A methionine on one helix of the nucleoside 2-deoxyribosyltransferase from Alphaproteobacteria marked the site studied here, a surface shared with a second helix rich in acidic residues. The binder was a nanobody, altered round by round. Nothing was measured at the bench: every structure and every effect on binding came from prediction.

Target sequence: MRSIYLAGPDVFYPDGAQRLAAKADMVRAAGYLPIHAGVMAYPECDNRFATGCAISAVNELCLRGADILMANLTPLRGVGADTGTVFELAFMAALNRPIFGYTEDSRPHLQRIRDHYQADAMSDADGVLRSPDGLMVEHHDMTDNLMIDGAVSHRLGRILRPQFPDESPVDVFSRCLEIVIQKDDMVQRRLGKSYDTIPLPPANCP

Starting nanobody sequence: QVQLQESGGGLVQAGGSLRLSCAASGSTSGIYIMGWYRQAPGKQREFVAISLGGATKYAGSVKGRFTISRDNAKNTVYLQMNSLEPEDTAVYYCNVVSTRGSYWGQGTQVTVSA

The predicted pose of the binder on its target:
């Protein structure tokens, strides 16, 4: 039975346990083993820092054992995805495992930047697109940072956004799981290549 | 709560066909997955088929012989079982997953004689 690691900021929400339980029920009914923070037994240590490190270590062990990543890339405390989720995504990308993404934020990346600054990004004298604070804005018709969209797109997935303003978070997750099911044979083939070594990058960048 | 009513089980000879139905009633809003599991005597309940949106998934032992379909307007899922073999003999359970939880039917017996 293949496992799905459910990454995302869900645990931070007041209803996080309920959110994760609903997603886990769907994953289990689809014939996958769900792995998520809500069912992990985390150690308590002598202090908060040591406890945090122990939680991190447990999560890394769970990632090493997981076959598939489903990542909730909804922004947390800013315009980008939760940094813990991005770490977990990068971890699975290094293992070259299947990665599927979804978000509850319907906006493409450029619009998230515009909304954050309450202003358009403008080209400077050199043609570089910049936000009002002078930082460069990358714009590749993506949902998040190009490293995130790229990692997902190279590994069978994409970042699904809501199709309609009132599409529920569970509906977006459901559509992502539908894609995982549809690609089940491709997942199996990729997993046959993933367990022995971390693959080298292609000789030519695509 | 969601109530599930299964029908269509029975006795059939090897090579025959049966069609199972499962109708969901009650609090049926937010149903995502409808599917079928089976349990032979002395064995664990095993996955048979599921439907989520336009996607379907089958156990390897039934692929090509069984077809799952659903009618979302009636909250009903079907299992068309063709080319039945004696090893398909089991109690078949309907499963529904919604925003409120996972629900199981009472089961319907399918018996395939040689």
């Amino acid at each position: 039975m293949r496992s799905i690691y459910l990454a995302g900021p869900d645990v931070f929400y007041p209803d996080g346990a309920q959110r994760l339980a609903a997603k886990a029920d769907m994953v289990r009914a689809a014939g996958y083993l769900p792995i998520h923070a809500g069912v992990m037994a985390y150690p308590e240590c002598d202090n908060r820092f040591a406890t945090g490190c122990a939680i991190s270590a447990v999560n890394e062990l769970c990632l090493r054992g997981a076959d598939i990543l489903m990542a909730n890339l909804t922004p947390l405390r800013g315009v980008g995805a939760d940094t813990g989720t991005v770490f977990e995504l990068a971890f699975m990308a290094a293992l070259n495992r299947p990665i599927f993404g979804y978000t509850e934020d319907s906006r493409p990346h450029l619009q998230r930047i515009r909304d954050h600054y309450q202003a358009d990004a403008m080209s400077d004298a050199d043609g570089v697109l910049r936000s009002p604070d002078g930082l460069m804005v990358e714009h590749h018709d993506m949902t998040d940072n190009l490293m995130i969209d790229g990692a997902v797109s190279h590994r069978l997935g994409r970042i699904l956004r809501p199709q309609f303003p009132d599409e529920s978070p569970v509906d977006v997750f459901s559509r992502c799981l539908e894609i995982v099911i549809q690609k089940d044979d491709m997942v199996q083939r990729r997993l046959g290549k993933s367990y022995d070594t971390i693959p080298l990058p292609p000789a030519n960048c695509p | 709560q969601v109530q599930l009513q299964e029908s269509g089980g029975g006795l059939v000879q090897a090579g025959g066909s049966l069609r199972l139905s499962c109708a969901a009633s009650g609090s049926t809003s937010g149903i995502y997955i409808m599917g079928w599991y089976r349990q032979a005597p002395g064995k664990q309940r095993e996955f048979v088929a599921i439907s989520l949106g336009g996607a379907t998934k089958y156990a390897g032992s039934v692929k090509g012989r069984f077809t799952i379909s659903r009618d979302n307007a009636k909250n009903t899922v079907y299992l068309q079982m063709n080319s039945l073999e004696p090893e398909d003999t089991a109690v078949y359970y309907c499963n529904v997953v919604s925003t409120r939880g996972s629900y199981w039917g009472q089961g319907t017996q399918v018996t395939v004689s040689a």

Residues were numbered sequentially along each chain, without an antibody numbering scheme. In the starting model, the nanobody's CDR1 and CDR3 lay against target Met26 and Ala29, while CDR2 reached from target Ala30 across to Leu177, Glu178 and Ile181 on the second helix.

The first round changed tyrosine 32 to leucine in CDR1 and glycine 53 to lysine in CDR2, and the variant was predicted to bind much more weakly than the starting design. The tyrosine had rested on target Met26, Val170, Asp171 and Ser174 and hydrogen-bonded to Asp171, whereas the glycine had only grazed Glu178. Leucine cannot make that bond, but with two changes and no reliable pose, the blame could not be assigned.

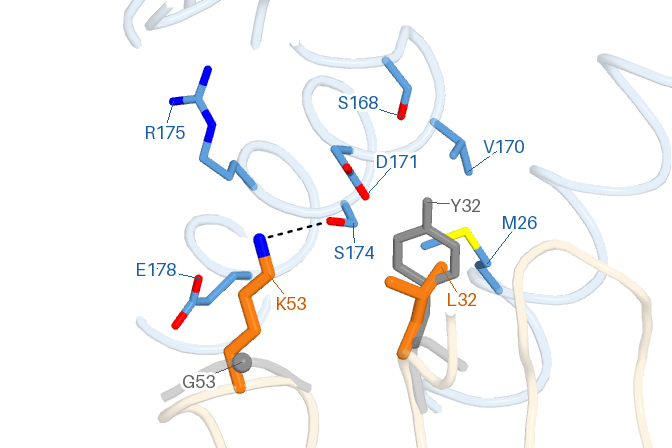
Tyrosine 32 to leucine and glycine 53 to lysine near target Met26, Asp171 and Glu178, with old side chains gray, new ones orange and target residues blue. These views use one predicted model apiece and draw its polar contacts as dashes; only those that persist from model to model count as bonds in the text.

Changing leucine 52 to arginine and alanine 55 to tyrosine, both in CDR2, also gave much weaker predicted binding. The leucine had sat against target Leu177, Glu178 and Ile181, and the alanine against Glu178, Ile181 and Gln182. No dependable complex emerged, perhaps because this partly hydrophobic patch could not accept the added charge or bulk.

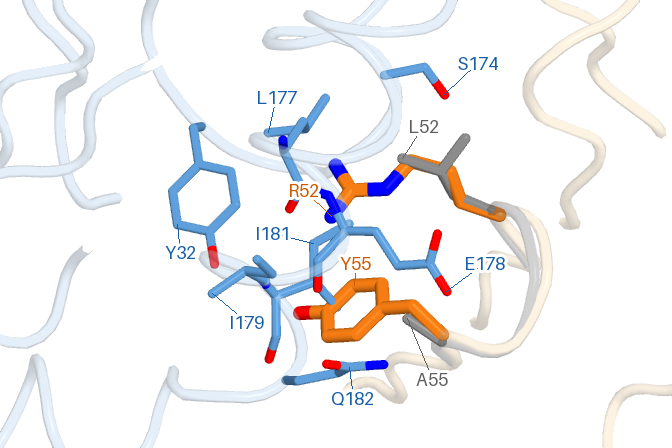
Leucine 52 to arginine and alanine 55 to tyrosine, laid onto the earlier pose beside target Leu177, Glu178 and Ile181.

With glycine 53 to tyrosine and glycine 54 to leucine, the nanobody was predicted to bind more weakly. The backbone of its Gly54 had hydrogen-bonded to target Glu178, and the variant could not be placed with confidence. Glycine permits turns that other residues resist, so replacing two together may have distorted CDR2.

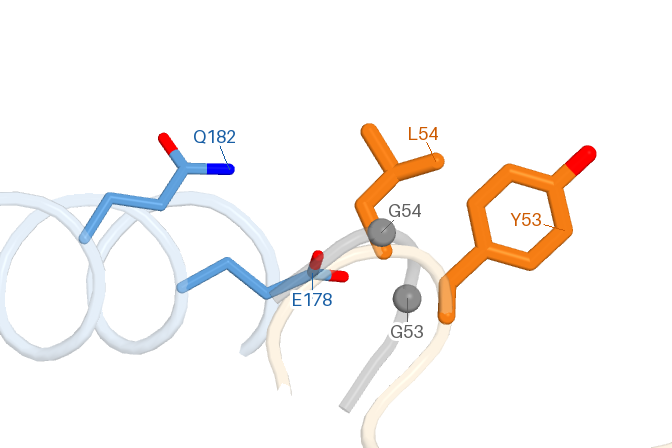
Glycine 53 to tyrosine and glycine 54 to leucine beside target Glu178 and Gln182.

The fourth round, tyrosine 32 to asparagine, weakened predicted binding greatly and left the pose uncertain. Asparagine can donate a hydrogen bond, but it was probably too short to cover target Met26 and Val170 while reaching Asp171, as the tyrosine had.

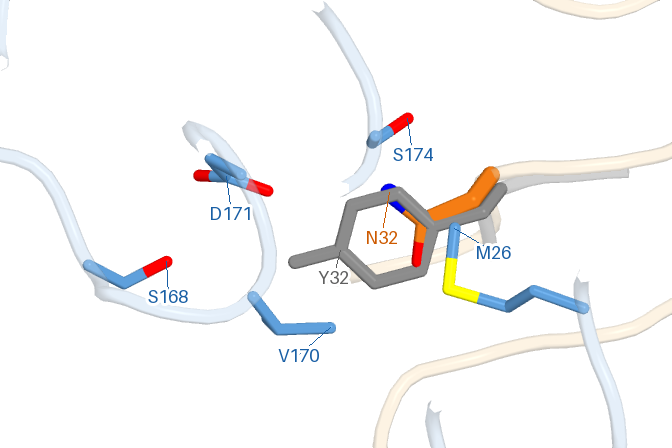
Tyrosine 32 to asparagine among target Met26, Val170, Asp171 and Ser174.

After serine 102 to threonine in CDR3, the nanobody was predicted to bind more tightly, and this variant replaced the start as the best design so far. Both residues merely brushed target Asp25, so the contacts did not explain the gain.

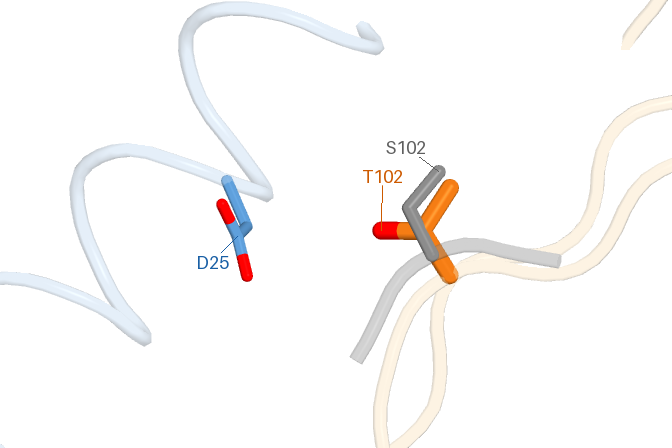
Serine 102 to threonine beside target Asp25.

Tyrosine 32 to leucine was then made alone on that design, and the variant was predicted to bind more weakly. Leucine stayed on target Met26 but gave up Val170, Ser174 and the hydrogen bond to Asp171. Elsewhere, the nanobody's Val97 left Met26, and its Lys57 moved a hydrogen bond from the backbone of target Ala30 to that of Gly31. Covering the methionine alone seemed insufficient at position 32.

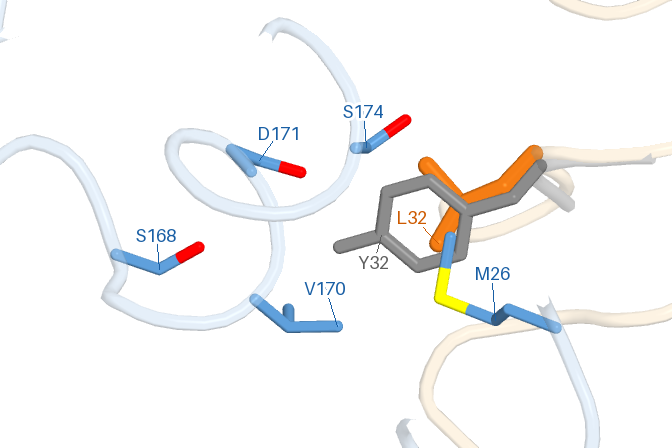
Tyrosine 32 to leucine among target Met26, Val170, Asp171 and Ser174.

In the seventh round, glycine 53 to glutamine produced weaker predicted binding. The glycine's faint contact with target Glu178 gave way to an unreliable pose. A neutral amide may have offered that carboxylate too little to repay the loss of backbone flexibility.

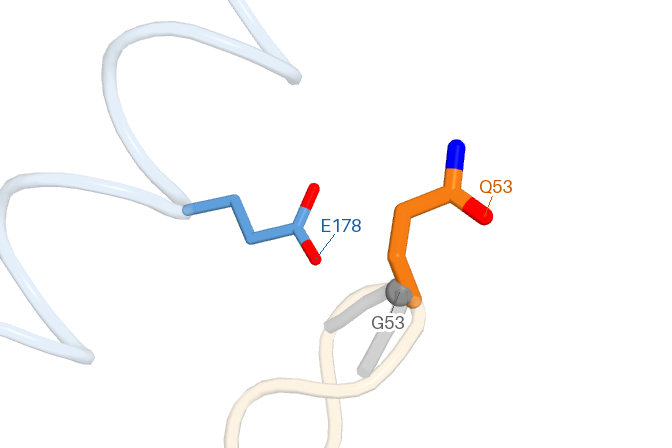
Glycine 53 to glutamine beside target Glu178.

A nanobody with lysine 57 to histidine in CDR2 was predicted to bind much more weakly than the best design so far. The lysine had hydrogen-bonded to the backbone of target Ala30 and lain against the target's own Tyr32. Histidine, shorter and mostly uncharged, probably could not do both, and no trustworthy arrangement was found.

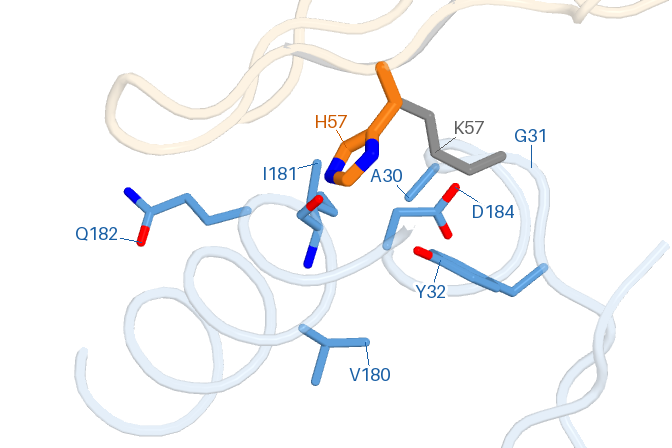
Lysine 57 to histidine, laid onto the earlier pose near target Ala30, Gly31 and Tyr32.

The ninth round changed glycine 53 to arginine, giving a variant that was predicted to bind more tightly and was carried forward. Where glycine had hardly met the target, arginine formed a salt bridge with Glu178, hydrogen-bonded to Ser174 and lay along Ser174, Arg175 and Glu178. These gains apparently outweighed the nearby like charge of Arg175. Its charged, branched tip could serve two partners at once, which may have set it apart from glutamine; the earlier lysine and tyrosine had never been tested alone.

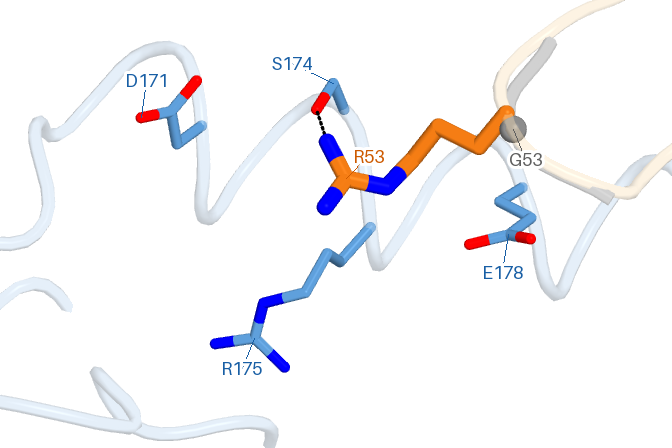
Glycine 53 to arginine among target Ser174, Arg175 and Glu178.

Isoleucine 33 to methionine in CDR1 and lysine 57 to arginine together tightened predicted binding, and both were kept. Methionine retained target Met26 and Ala29 and extended to Ala30 and Leu177, thus touching both helices. Arginine kept the backbone bond to target Ala30 and, while leaving Ile181, added hydrogen bonds to Tyr32 and the Gly31 backbone and a salt bridge with Asp184. The nanobody's Tyr37 and Gly54 lost their hydrogen bonds, and its Arg53 no longer sat close to the charge of target Arg175. Either change could have supplied the gain.

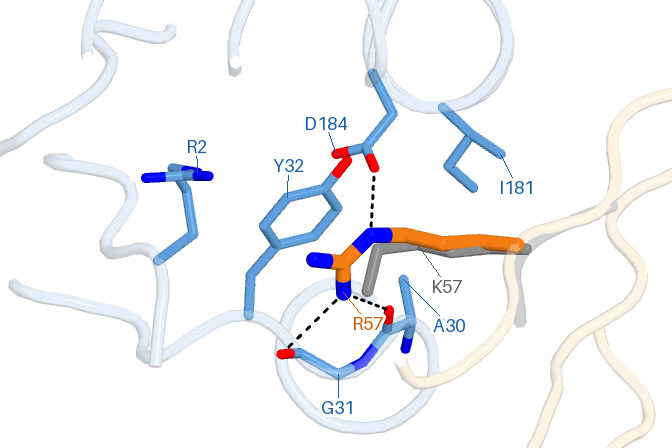
Lysine 57 to arginine near target Ala30, Gly31, Tyr32 and Asp184.

Valine 97 to isoleucine in CDR3 came next, and the variant was predicted to bind much more weakly. Valine had touched target Met26, whereas isoleucine met Asp25 and Ala29 instead, and the nanobody's Tyr37 also came against Ala29. The extra methylene may have crowded the helix, but these modest shifts did not account for so large a loss.

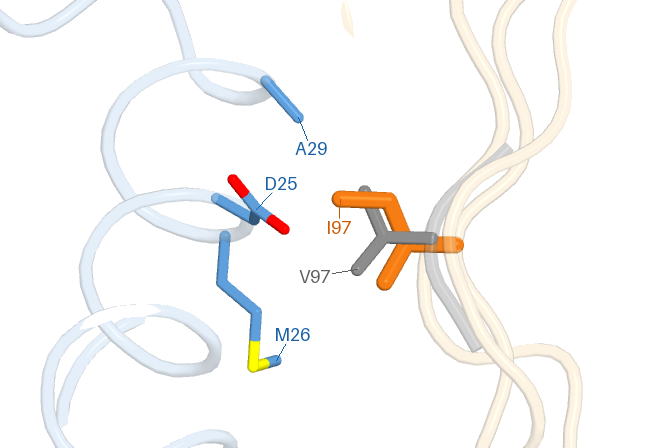
Valine 97 to isoleucine beside target Asp25, Met26 and Ala29.

The twelfth round combined tyrosine 32 to arginine with isoleucine 50 to threonine in CDR2; the result was predicted to bind more tightly and became the best design so far. Arginine still covered target Met26 and Val170 and, though it left Ser174, turned the hydrogen bond with Asp171 into a salt bridge. Like tyrosine, and unlike leucine or asparagine, it combined length with a polar tip. Threonine stayed against target Ala30 and exchanged packing on Ala29 for a hydrogen bond to its backbone, while the nanobody's Val97 lost contact with Met26. The contributions of the two changes were not separated.

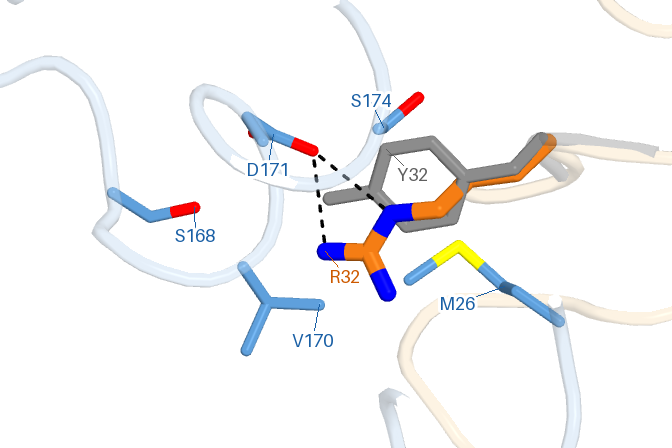
Tyrosine 32 to arginine among target Met26, Val170 and Asp171.

Arginine 57 to proline made predicted binding much weaker, with no credible pose. Despite lying near the like charge of target Arg2, the arginine had bonded to Ala30, Gly31, Tyr32 and Asp184. Proline has no donor for any of these and may also have strained the nanobody's backbone.

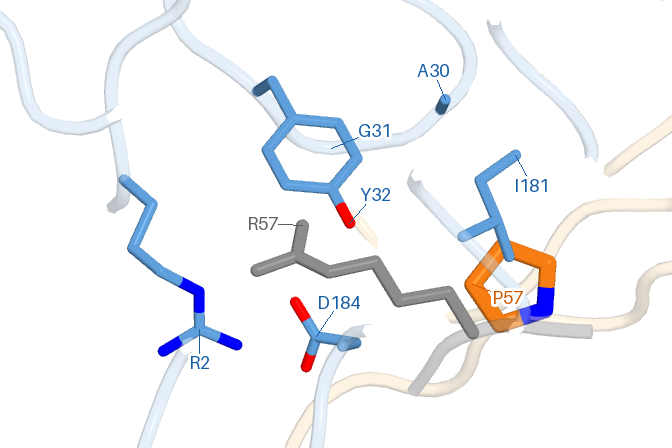
Arginine 57 to proline near target Arg2, Ala30, Tyr32 and Asp184.

When the change was arginine 57 to isoleucine, the nanobody was again predicted to bind much more weakly. Its placement was likewise uncertain. Because isoleucine is far less restrictive than proline, the missing reach, charge and hydrogen bonds were the likelier common cause.

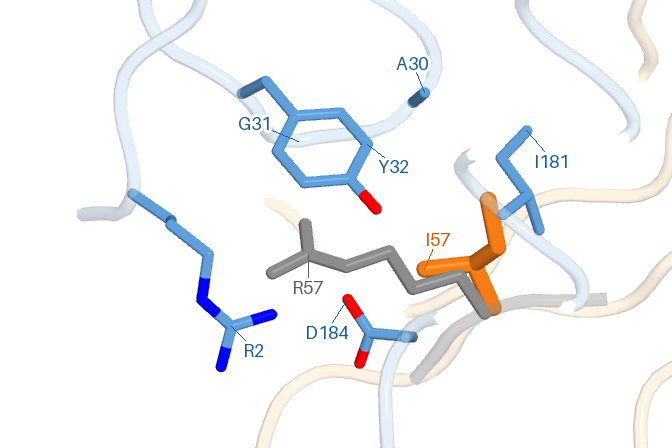
Arginine 57 to isoleucine, laid onto the earlier pose near target Ala30, Tyr32 and Asp184.

Threonine 56 to glutamate in CDR2, paired with arginine 57 to tyrosine, led to far weaker predicted binding. The threonine had scarcely reached target Ile181, and the variant found no convincing pose. Glutamate brought negative charge toward an acidic helix, and tyrosine could not replace the salt bridge to target Asp184; either might have been responsible.

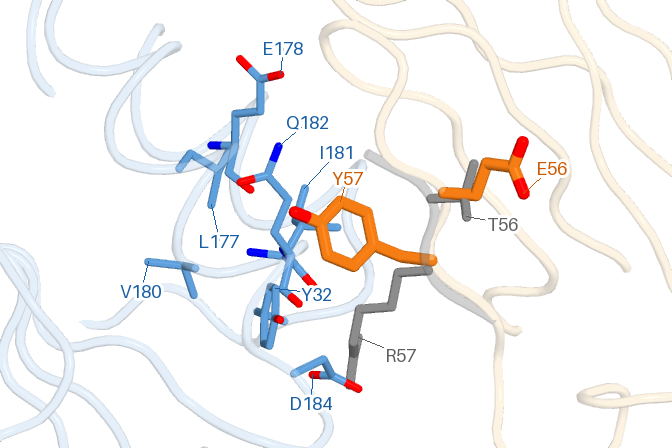
Threonine 56 to glutamate and arginine 57 to tyrosine, laid onto the earlier pose near target Glu178, Ile181 and Asp184.

In the sixteenth round, leucine 52 to valine and arginine 57 to glutamate gave a variant predicted to bind much more weakly. With no reliable pose, the reasons could only be inferred. Valine would reach less far toward target Leu177 and Ile181, and glutamate would face Asp184 and the backbone carbonyls with a repelling charge.

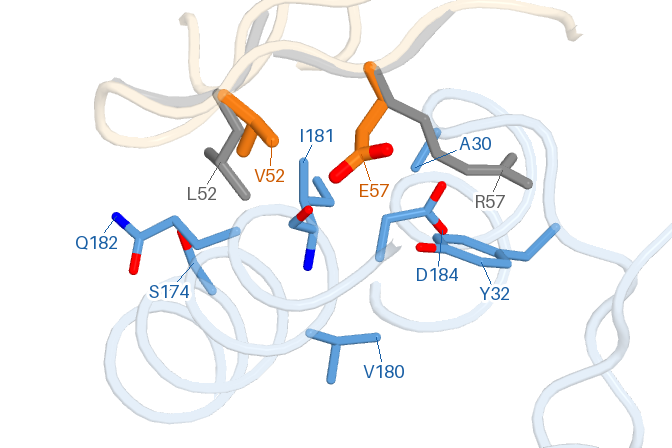
Leucine 52 to valine and arginine 57 to glutamate, laid onto the earlier pose near target Tyr32, Ile181 and Asp184.

The best design overall was therefore that of the twelfth round, which had a confidently modelled interface and was predicted to bind much more tightly than the start. It differed from the start by Arg32, Met33, Thr50, Arg53, Arg57 and Thr102. In its model, Thr102 hydrogen-bonded to target Asp25, and the framework also took part: Tyr37 bonded to the backbone of target Arg28, Phe47 rested on Ala30 and Gly31, and Lys63 paired with Asp185.

Final nanobody sequence: QVQLQESGGGLVQAGGSLRLSCAASGSTSGIRMMGWYRQAPGKQREFVATSLRGATRYAGSVKGRFTISRDNAKNTVYLQMNSLEPEDTAVYYCNVVSTRGTYWGQGTQVTVSA

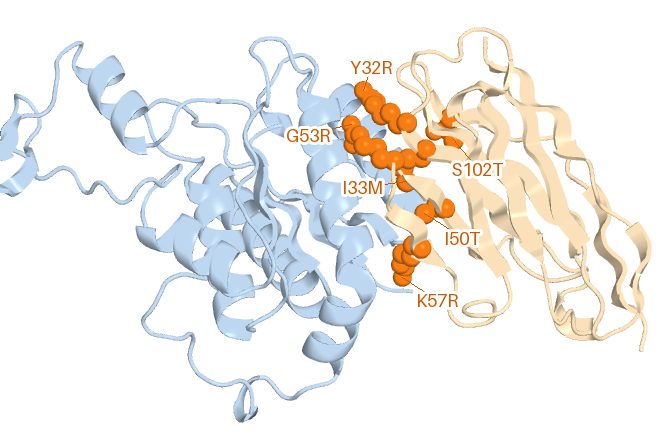
The final complex, with the target pale blue, the nanobody pale orange and side chains that differ from the start as orange spheres.

Taken together, the predictions favored long, positively charged side chains around a hydrophobic centre. Arginines at nanobody positions 32, 53 and 57 paired with target Asp171, Glu178 and Asp184, respectively, although only the gain at 53 was isolated. In the centre, the favored design placed methionine at 33 over target Met26, Ala29, Ala30 and Leu177, leucine at 52 against Leu177 and Ile181, and threonine at 50 by the Ala29 backbone, with another threonine at 102 on the edge. The predictions disfavored shorter side chains at 32, glutamine at 53, isoleucine at 97 and every residue tried at 57 other than lysine or arginine. On the less certain evidence of paired changes, they also favored leaving Leu52, Gly54, Ala55 and Thr56 as they were and keeping negative charge away from the target's acidic helix.